Nanobody substitutions against a methionine aminopeptidase

The target was methionine aminopeptidase from Saccharolobus solfataricus.

Target sequence: MTEDELNKLLLAGKIAAKARDEVSLDVKASAKVLDICEEVESIIIENKAFPSFPCNISINSEAAHYSPTINDEKRIPEGAVVKLDLGAHIDGFISDTAITISLDSRYQRLLDASKTALEAAITNFKAGLSIGEIGRVIEKVIRAQGYKPIRNLGGHLIRRYELHAGVFIPNVYERGLGVIQSDSVYAIEPFATDGGGEVVEGKSITIYSLKNPNIKGLSSRENELIDFIYTRFNYLPFSERWLKEFSTNVDELRNNIKNLVKKGALRGYPILIEIKKGVVSQFEHTVIVKGDSIIVSTKSL

Starting nanobody, numbered sequentially along the chain: QVQLVESGGGVVQPGRSLRLSCAASGFTFSYYDMGWYRQAPGKQRELVASISSSGGTTNYADSVKGRFTISRDNSKNTMYLQMNSLKPEDTAVYYCAAGRYYEWGLSYDYWGQGTQVTVSS

The predicted pose of the binder on its target:
């Protein structure tokens, strides 16, 4: 990676960390999830970056993939355990980070399990290490606290304009995943739960990305929407909330998105829910591997 | 080495049944969500059915719902697809796939070589 690429990764990380740390203070009972996520996204834009994906706000047994919709009225419940997951990019150089906030002190130990697992994973993270050994470290920490890691969800390799570039960073020990590469960027994100340790897809879809821009048989309006999406977001995930400039008719916009998913032009990301409805805690950092050292780009200042 | 090996394909008349199997090795099968995909000549590969890592949740393409049943036996490291009331439109190469959720989506990282299913009168 060039010095310029590294500087963009570091700046994107600082901006994401700023948004995470400032907005987490506003995660309170009765707060609208829409207000929280728009504040995250506004901080990123005001600091001359773009959100790398829609702000996620996942509550209790929801593990991932809920972002507020247009005019969303959802509010944080009393005693909620809230995952705030966000990222920034500069010219496609991505940061990805998450924090869990509990409004119920009884869950602090669950939070500590995933947070301590992240710290332990980062301490062991180096080029040439078997990726499955990172999973072993995470699994050991979480199980020692009396919780389960989520085994079918994990972190990932990041590339320019690619949030998940094909390499999985597990929350459990696993062989055959290869080794950590130098000159690479990874998201490390332990998930801990008091449930069964598995996620399944829920019904809600609030996050999308471009899958195939070359689908035939689309209307002129549908092709215009694809061009708008590609120009603004490339292949990065987006929310309907970011398409208001394209169309002010919300029902028409939603129908166009639904049709484009059905036709294979777009991919939808269903909400992920813990299989036994256990409470989920997540902490996440982006790490840059350069030579024999690592840099946590999303670390708090 | 990760391997996914499909079996049970063949040539059948419309209205008949086939059962496909996918034998997995070289990875911890119970950690992976599994899916059956199919690809007809000149068409894109499409999801037919998927099953969660524990077997507790299944999904089906609309074109096969009510006719096909996906299942898995984690003690045998095997996934199955029971295909009933087969139609000529079901003719394709069928692939098994294994995947996990990255933060940003289910990604099928391992694929089998495929098995041919031909439904013709």
């Amino acid at each position: 990676m060039t010095e310029d690429e590294l500087n963009k990764l570091l700046l994107a990380g600082k901006i994401a960390a700023k948004a995470r740390d400032e907005v987490s203070l506003d995660v309170k009972a009765s707060a609208k999830v829409l207000d929280i996520c728009e504040e995250v996204e506004s901080i990123i834009i005001e600091n001359k970056a773009f959100p790398s994906f829609p702000c996620n706000i996942s509550i209790n047994s929801e593990a991932a993939h809920y972002s507020p919709t247009i005019n969303d009225e959802k509010r944080i419940p009393e005693g909620a355990v809230v995952k705030l997951d966000l990222g920034a990019h500069i010219d496609g150089f991505i940061s990805d980070t998450a924090i869990t906030i509990s409004l119920d002190s009884r869950y602090q130990r669950l939070l500590d399990a995933s947070k301590t697992a992240l710290e332990a994973a980062i301490t062991n993270f180096k080029a040439g290490l078997s990726i499955g050994e990172i999973g072993r470290v995470i699994e050991k920490v979480i199980r020692a606290q009396g919780y389960k890691p989520i085994r079918n969800l994990g972190g990932h390799l990041i590339r320019r304009y690619e949030l998940h570039a094909g390499v999985f960073i597990p929350n459990v020990y696993e062989r055959g995943l290869g080794v950590i590469q130098s000159d690479s960027v990874y998201a490390i994100e332990p998930f801990a739960t008091d449930g069964g340790g598995e996620v399944v897809e829920g019904k809600s879809i609030t996050i999308y990305s471009l899958k195939n821009p070359n689908i035939k048989g689309l209307s002129s309006r549908e092709n215009e929407l694809i061009d708008f999406i590609y120009t603004r977001f490339n292949y990065l995930p987006f929310s309907e909330r970011w398409l208001k400039e394209f169309s002010t008719n919300v029902d028409e916009l939603r129908n166009n998105i639904k049709n484009l998913v059905k036709k294979g032009a777009l991919r939808g990301y269903p909400i992920l829910i813990e299989i036994k409805k256990g409470v989920v805690s997540q902490f996440e950092h982006t790490v840059i591997v350069k030579g024999d050292s690592i840099i946590v780009s999303t670390k708090s200042l | 080495q990760v391997q996914l090996v499909e079996s049970g394909g063949g040539v059948v008349q419309p209205g008949r049944s086939l059962r496909l199997s996918c034998a997995a090795s070289g990875f911890t099968f119970s950690y992976y969500d599994m899916g059956w995909y199919r690809q007809a000549p000149g068409k894109q590969r499409e999801l037919v059915a998927s099953i969660s890592s524990s077997g507790g949740t299944t999904n089906y393409a609309d074109s096969v719902k009510g006719r096909f049943t996906i299942s898995r036996d984690n003690s045998k490291n095997t996934m199955y697809l029971q295909m009933n009331s087969l139609k000529p439109e079901d003719t394709a190469v069928y692939y098994c796939a294994a995947g996990r959720y990255y933060e940003w989506g289910l990604s099928y990282d391992y694929w089998g070589q495929g098995t041919q299913v031909t439904v013709s009168s």

All structures and binding changes described here were predicted by a computational model rather than observed in experiments.

Candidate 1. T57R, in the binder's CDR2, ranked far better than the starting design and became the template. Threonine and arginine both rested against target Val200. The longer, positive side chain may have suited a surface that includes target Glu201, but no salt bridge appeared, and the contacts did not explain so large a gain.

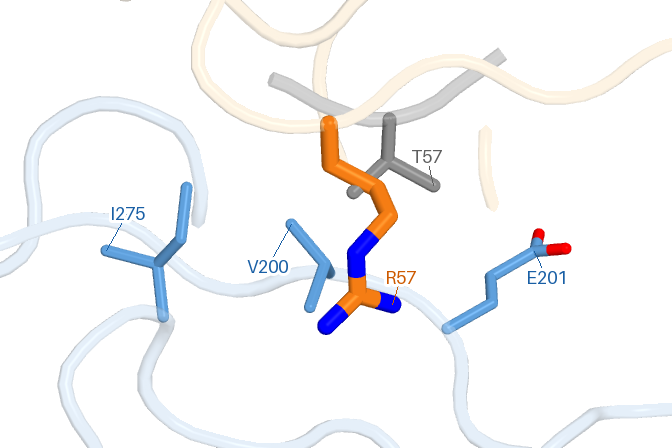
T57R is shown with the old side chain in gray, the new one in orange, and target Val200, Glu201 and Ile275 in blue. Dashes in these pictures mark polar contacts in a single prediction; the discussion ignores those that don't recur across predictions.

Candidate 2. The CDR2 pair S52T and R57S scored below the template and was dropped. Binder Thr52 preserved the serine's hydrogen bond to target Glu198, while Ser57 only grazed target Val200. Losing the arginine was a plausible cause, although the two substitutions were not tested separately.

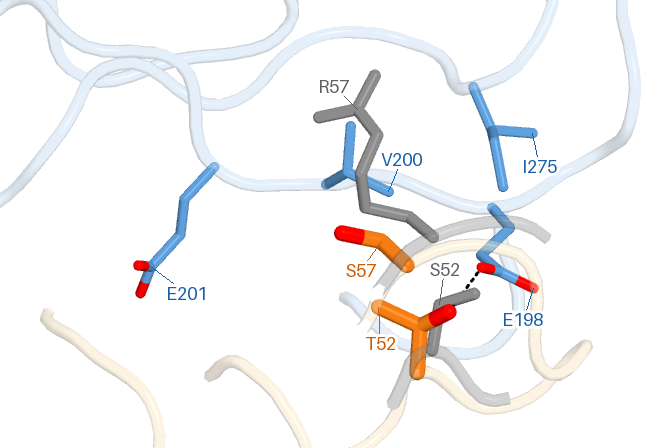
S52T and R57S are shown beside target Glu198, Val200 and Glu201.

Candidate 3. With S50R and R57S, both in CDR2, the design ranked about level with the template, which was kept. Binder Ser50 had no stable partner, whereas Arg50 formed a salt bridge to target Glu201. Ser57 stayed against target Val200, and binder Arg100 lost its hydrogen bond to the backbone of target Arg151. The new charge pair may have offset the removal of Arg57.

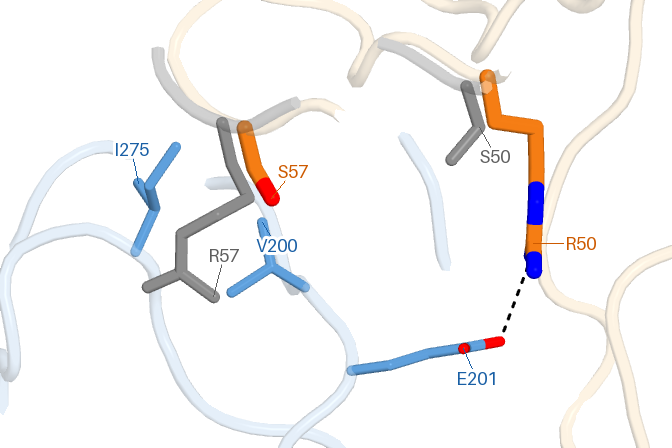
S50R and R57S appear with target Val200, Glu201 and Ile275.

Candidate 4. Combining S30T in CDR1 with R57S gave a slightly lower rank, so the template stood. Both positions kept their contacts: a backbone hydrogen bond to target Arg151 and packing against target Val200, respectively. Binder Tyr31 gained contact with target Glu174 and a hydrogen bond to the backbone of target Tyr173, while binder Arg100 again lost its bond to Arg151.

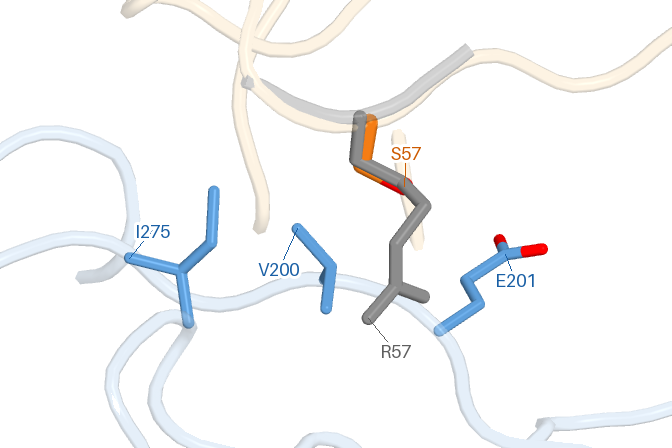
R57S is shown near target Val200, Glu201 and Ile275.

Candidate 5. S50V with R57S was inferior by the score and was set aside. Binder Val50, like the serine, found no lasting partner, and Ser57 still met target Val200. In CDR3, Glu103 lost its backbone hydrogen bond with target Gly154 and its packing against target Glu189, although the backbone of binder Trp104 gained a bond to target His65. Unlike Arg50, valine offered no charge that might compensate for losing Arg57.

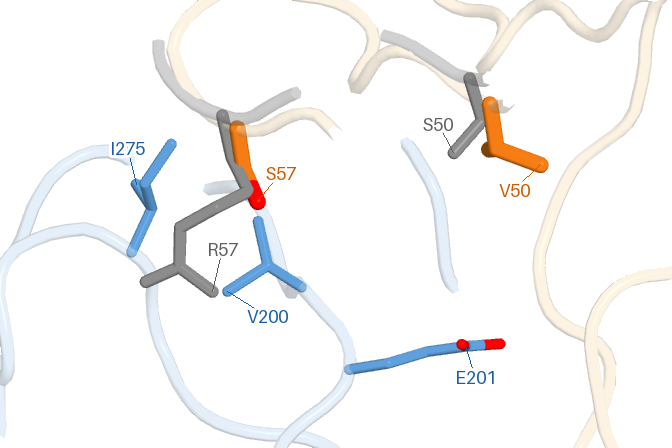
S50V and R57S are drawn with target Val200, Glu201 and Ile275.

Candidate 6. R57S and the CDR3 substitution Y102F ranked worse, leaving the template unchanged. Binder Tyr102 had lain against target His164, Val167 and Phe168; phenylalanine, lacking the hydroxyl, exchanged Val167 for target His156. Ser57 retained contact with target Val200, but binder Arg100 and Glu103 lost hydrogen bonds to the target backbone at Arg151 and Gly154. Any cost of Y102F could not be separated from that of R57S.

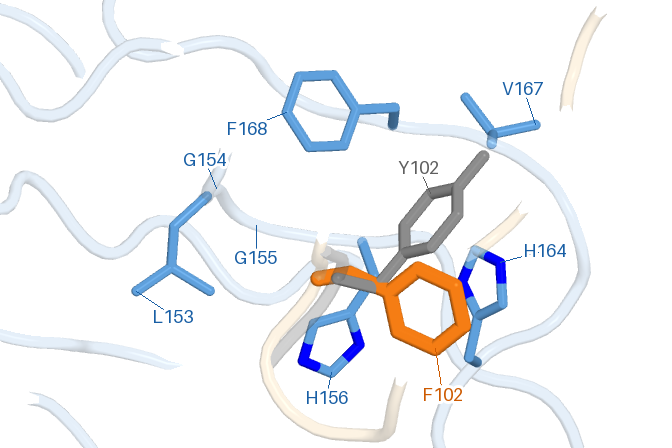
Y102F is shown among target His156, His164, Val167 and Phe168.

Candidate 7. S53G, R57S, E103K, W104F and S107T together ranked higher and were all carried forward in the new template. Binder Glu103 had placed a negative charge near target Asp85, Asp96, Glu189 and Glu284. Lys103 formed salt bridges with that cluster, so relief of repulsion probably helped, although no substitution was isolated. Also in CDR3, Phe104 occupied much the same largely hydrophobic pocket as tryptophan, and Thr107 reached target His164, which serine had not. In CDR2, Ser57 remained against target Val200, while Gly53 gave up hydrogen bonds to target Arg151 and Glu198. Binder Ser30 and Arg100 also lost their bonds to Arg151.

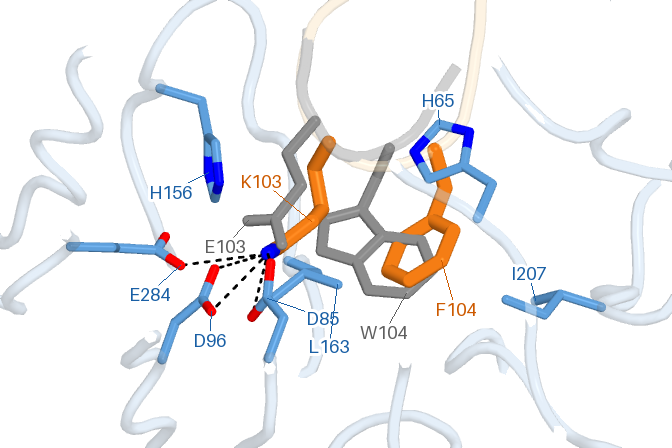
E103K and W104F appear with target His65, Asp85, Asp96, Leu163, Ile207 and Glu284.

Candidate 8. S50R and G105D were predicted to be tolerated, with no real change in rank, and were not adopted. Binder Arg50 again paired with target Glu201. In CDR3, Gly105 had only brushed the target, whereas Asp105 formed a salt bridge to target Arg267 and leaned on target Tyr269. The cost of taking these charges out of water may have cancelled their attraction.

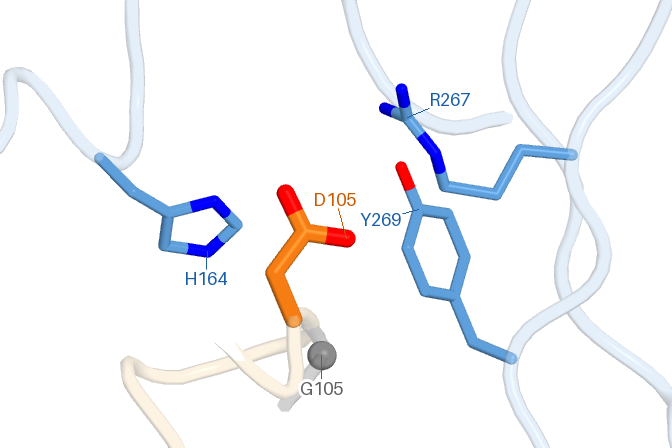
G105D is shown beside target His164, Arg267 and Tyr269.

Candidate 9. K103G, G105D and T107Y scored about the same as the template, which remained in place. Binder Gly103 lost all the lysine's salt bridges but kept the backbone hydrogen bond to target His65. Asp105 paired with target Arg267, and Tyr107 added hydrogen bonds to target His164. Either these gains balanced the loss, or the lysine mattered less than the absence of glutamate.

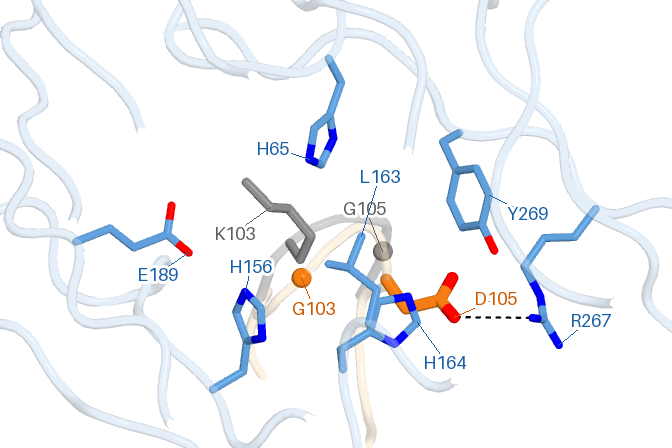
K103G and G105D are drawn with target His65, Glu189, Arg267 and Tyr269.

Candidate 10. Y102H, G105D and T107F left the rank essentially unchanged and were not retained. Binder His102 kept the tyrosine's neighbors and added target Val167, Asp105 again bridged to target Arg267, and Phe107 met target Gly166 instead of His164. Losses elsewhere, including the salt bridge from binder Lys103 to target Glu189, may have offset the additions.

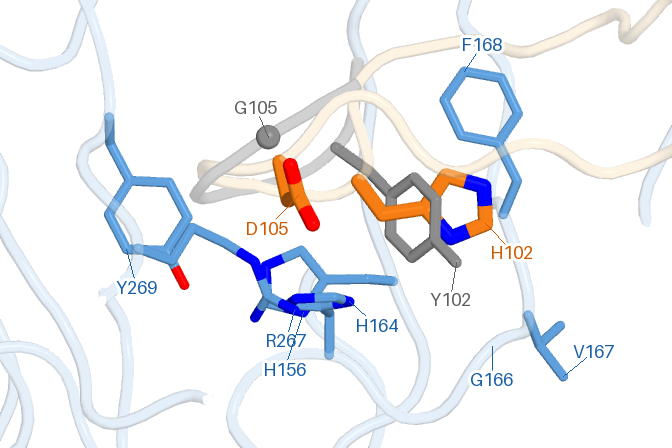
Y102H and G105D appear beside target His164, Val167, Phe168 and Arg267.

Candidate 11. D33N in CDR1 and T107S in CDR3 ranked on a par with the template and did not replace it. Binder Asn33 hydrogen-bonded to target Asn152 just as aspartate had, suggesting that this contact needed no charge. Ser107, lacking threonine's methyl group, lost touch with target His164.

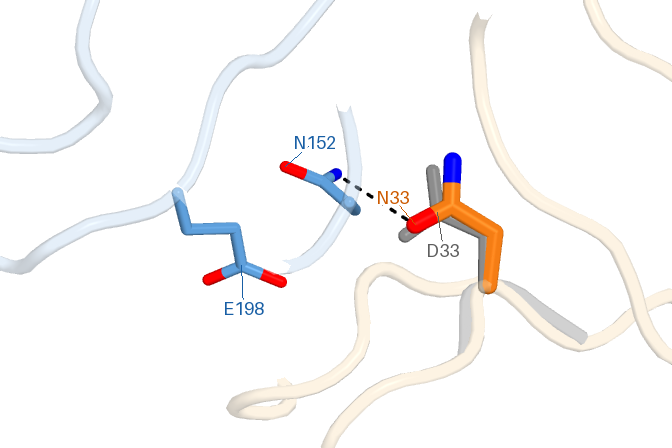
D33N is shown with target Asn152 and Glu198.

Candidate 12. K103G, F104M and T107F were predicted to be neutral together, and the template was kept. Binder Gly103 again surrendered the salt bridges. Flexible Met104 retained most of the phenylalanine's contacts and added a backbone hydrogen bond to target His65, suggesting that the pocket did not require a ring. Phe107 touched target Arg267 as well as His164.

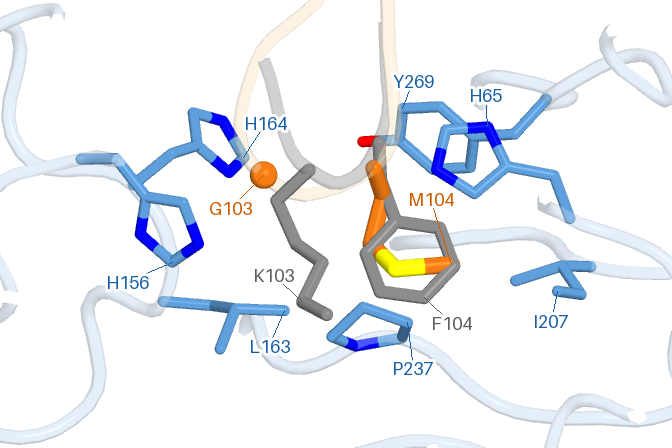
K103G and F104M are shown among target His65, Leu163, Ile207, Pro237 and Tyr269.

Candidate 13. Y102H, K103G and F104M scored above the template and replaced it. The lysine's salt bridges disappeared, but the CDR3 backbone gained hydrogen bonds: His102 to target His164, Gly103 to target Gly154, and Met104 to target His65 and His164. The methionine side chain still lay against target Ile207, Pro237 and Tyr269. Glycine's flexibility may have let the loop settle more closely. Each substitution had already appeared in a neutral candidate, so the benefit seemed to depend on the combination.

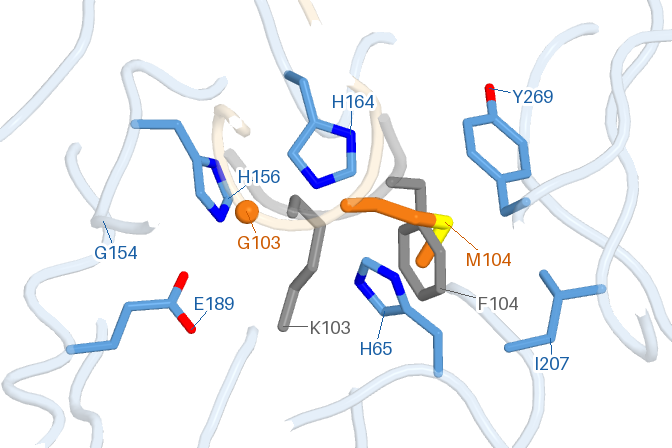
K103G and F104M are drawn with target His65, Gly154, His164, Ile207 and Tyr269.

Candidate 14. G103I alone ranked far worse and was discarded. Binder Ile103 gained contacts with target Phe53, His156 and Leu163 but lost the backbone hydrogen bond with target Gly154. Binder His102 changed its hydrogen bonds and lost contact with target Gly166. The branched, nonpolar side chain probably distorted the loop while offering nothing to the nearby acidic cluster.

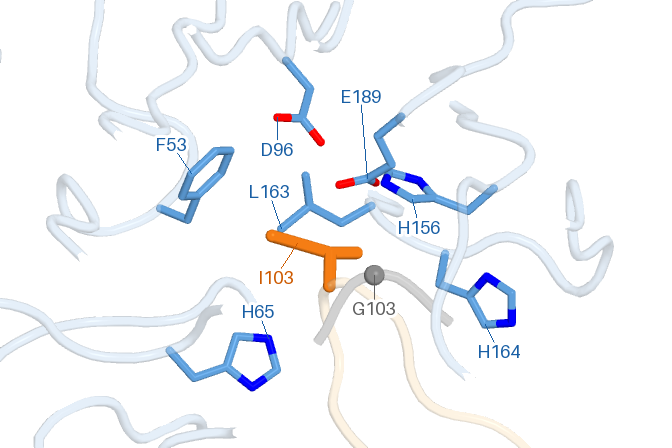
G103I is shown among target Phe53, His65, Asp96, His156 and Leu163.

Candidate 13 was the best design overall, ranking far above the start with a confidently predicted interface. Relative to the start, it carried S53G, T57S, Y102H, E103G, W104M and S107T.

Final sequence: QVQLVESGGGVVQPGRSLRLSCAASGFTFSYYDMGWYRQAPGKQRELVASISGSGGSTNYADSVKGRFTISRDNSKNTMYLQMNSLKPEDTAVYYCAAGRYHGMGLTYDYWGQGTQVTVSS

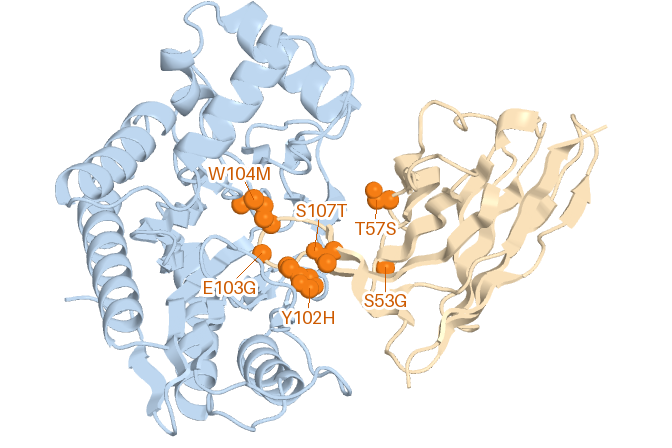
The whole final complex is shown with the target in pale blue, the binder in pale orange, and side chains that differ from the start as orange spheres.

The predictions favored an interface centered on CDR3. Binder Arg100 paired with target Glu174, and Tyr101 hydrogen-bonded to target Asn152, Gly154 and Glu201. Support came from binder Tyr31 and Tyr32 near target Glu174, and Ser54 at target Glu198, though none of these was varied. Binder position 33 appeared to accept aspartate or asparagine as a partner for target Asn152. At binder position 57, arginine was strongly favored over threonine, but it was never tested with the final loop.

The preferred loop combined histidine at 102, glycine at 103 and hydrophobic methionine at 104, bonding to the target through its backbone. Lysine at 103 also suited the target's acidic cluster. The predictions argued strongly against isoleucine there and, less directly, against glutamate. Extra salt bridges from binder positions 50 and 105 brought no net gain in the combinations tried.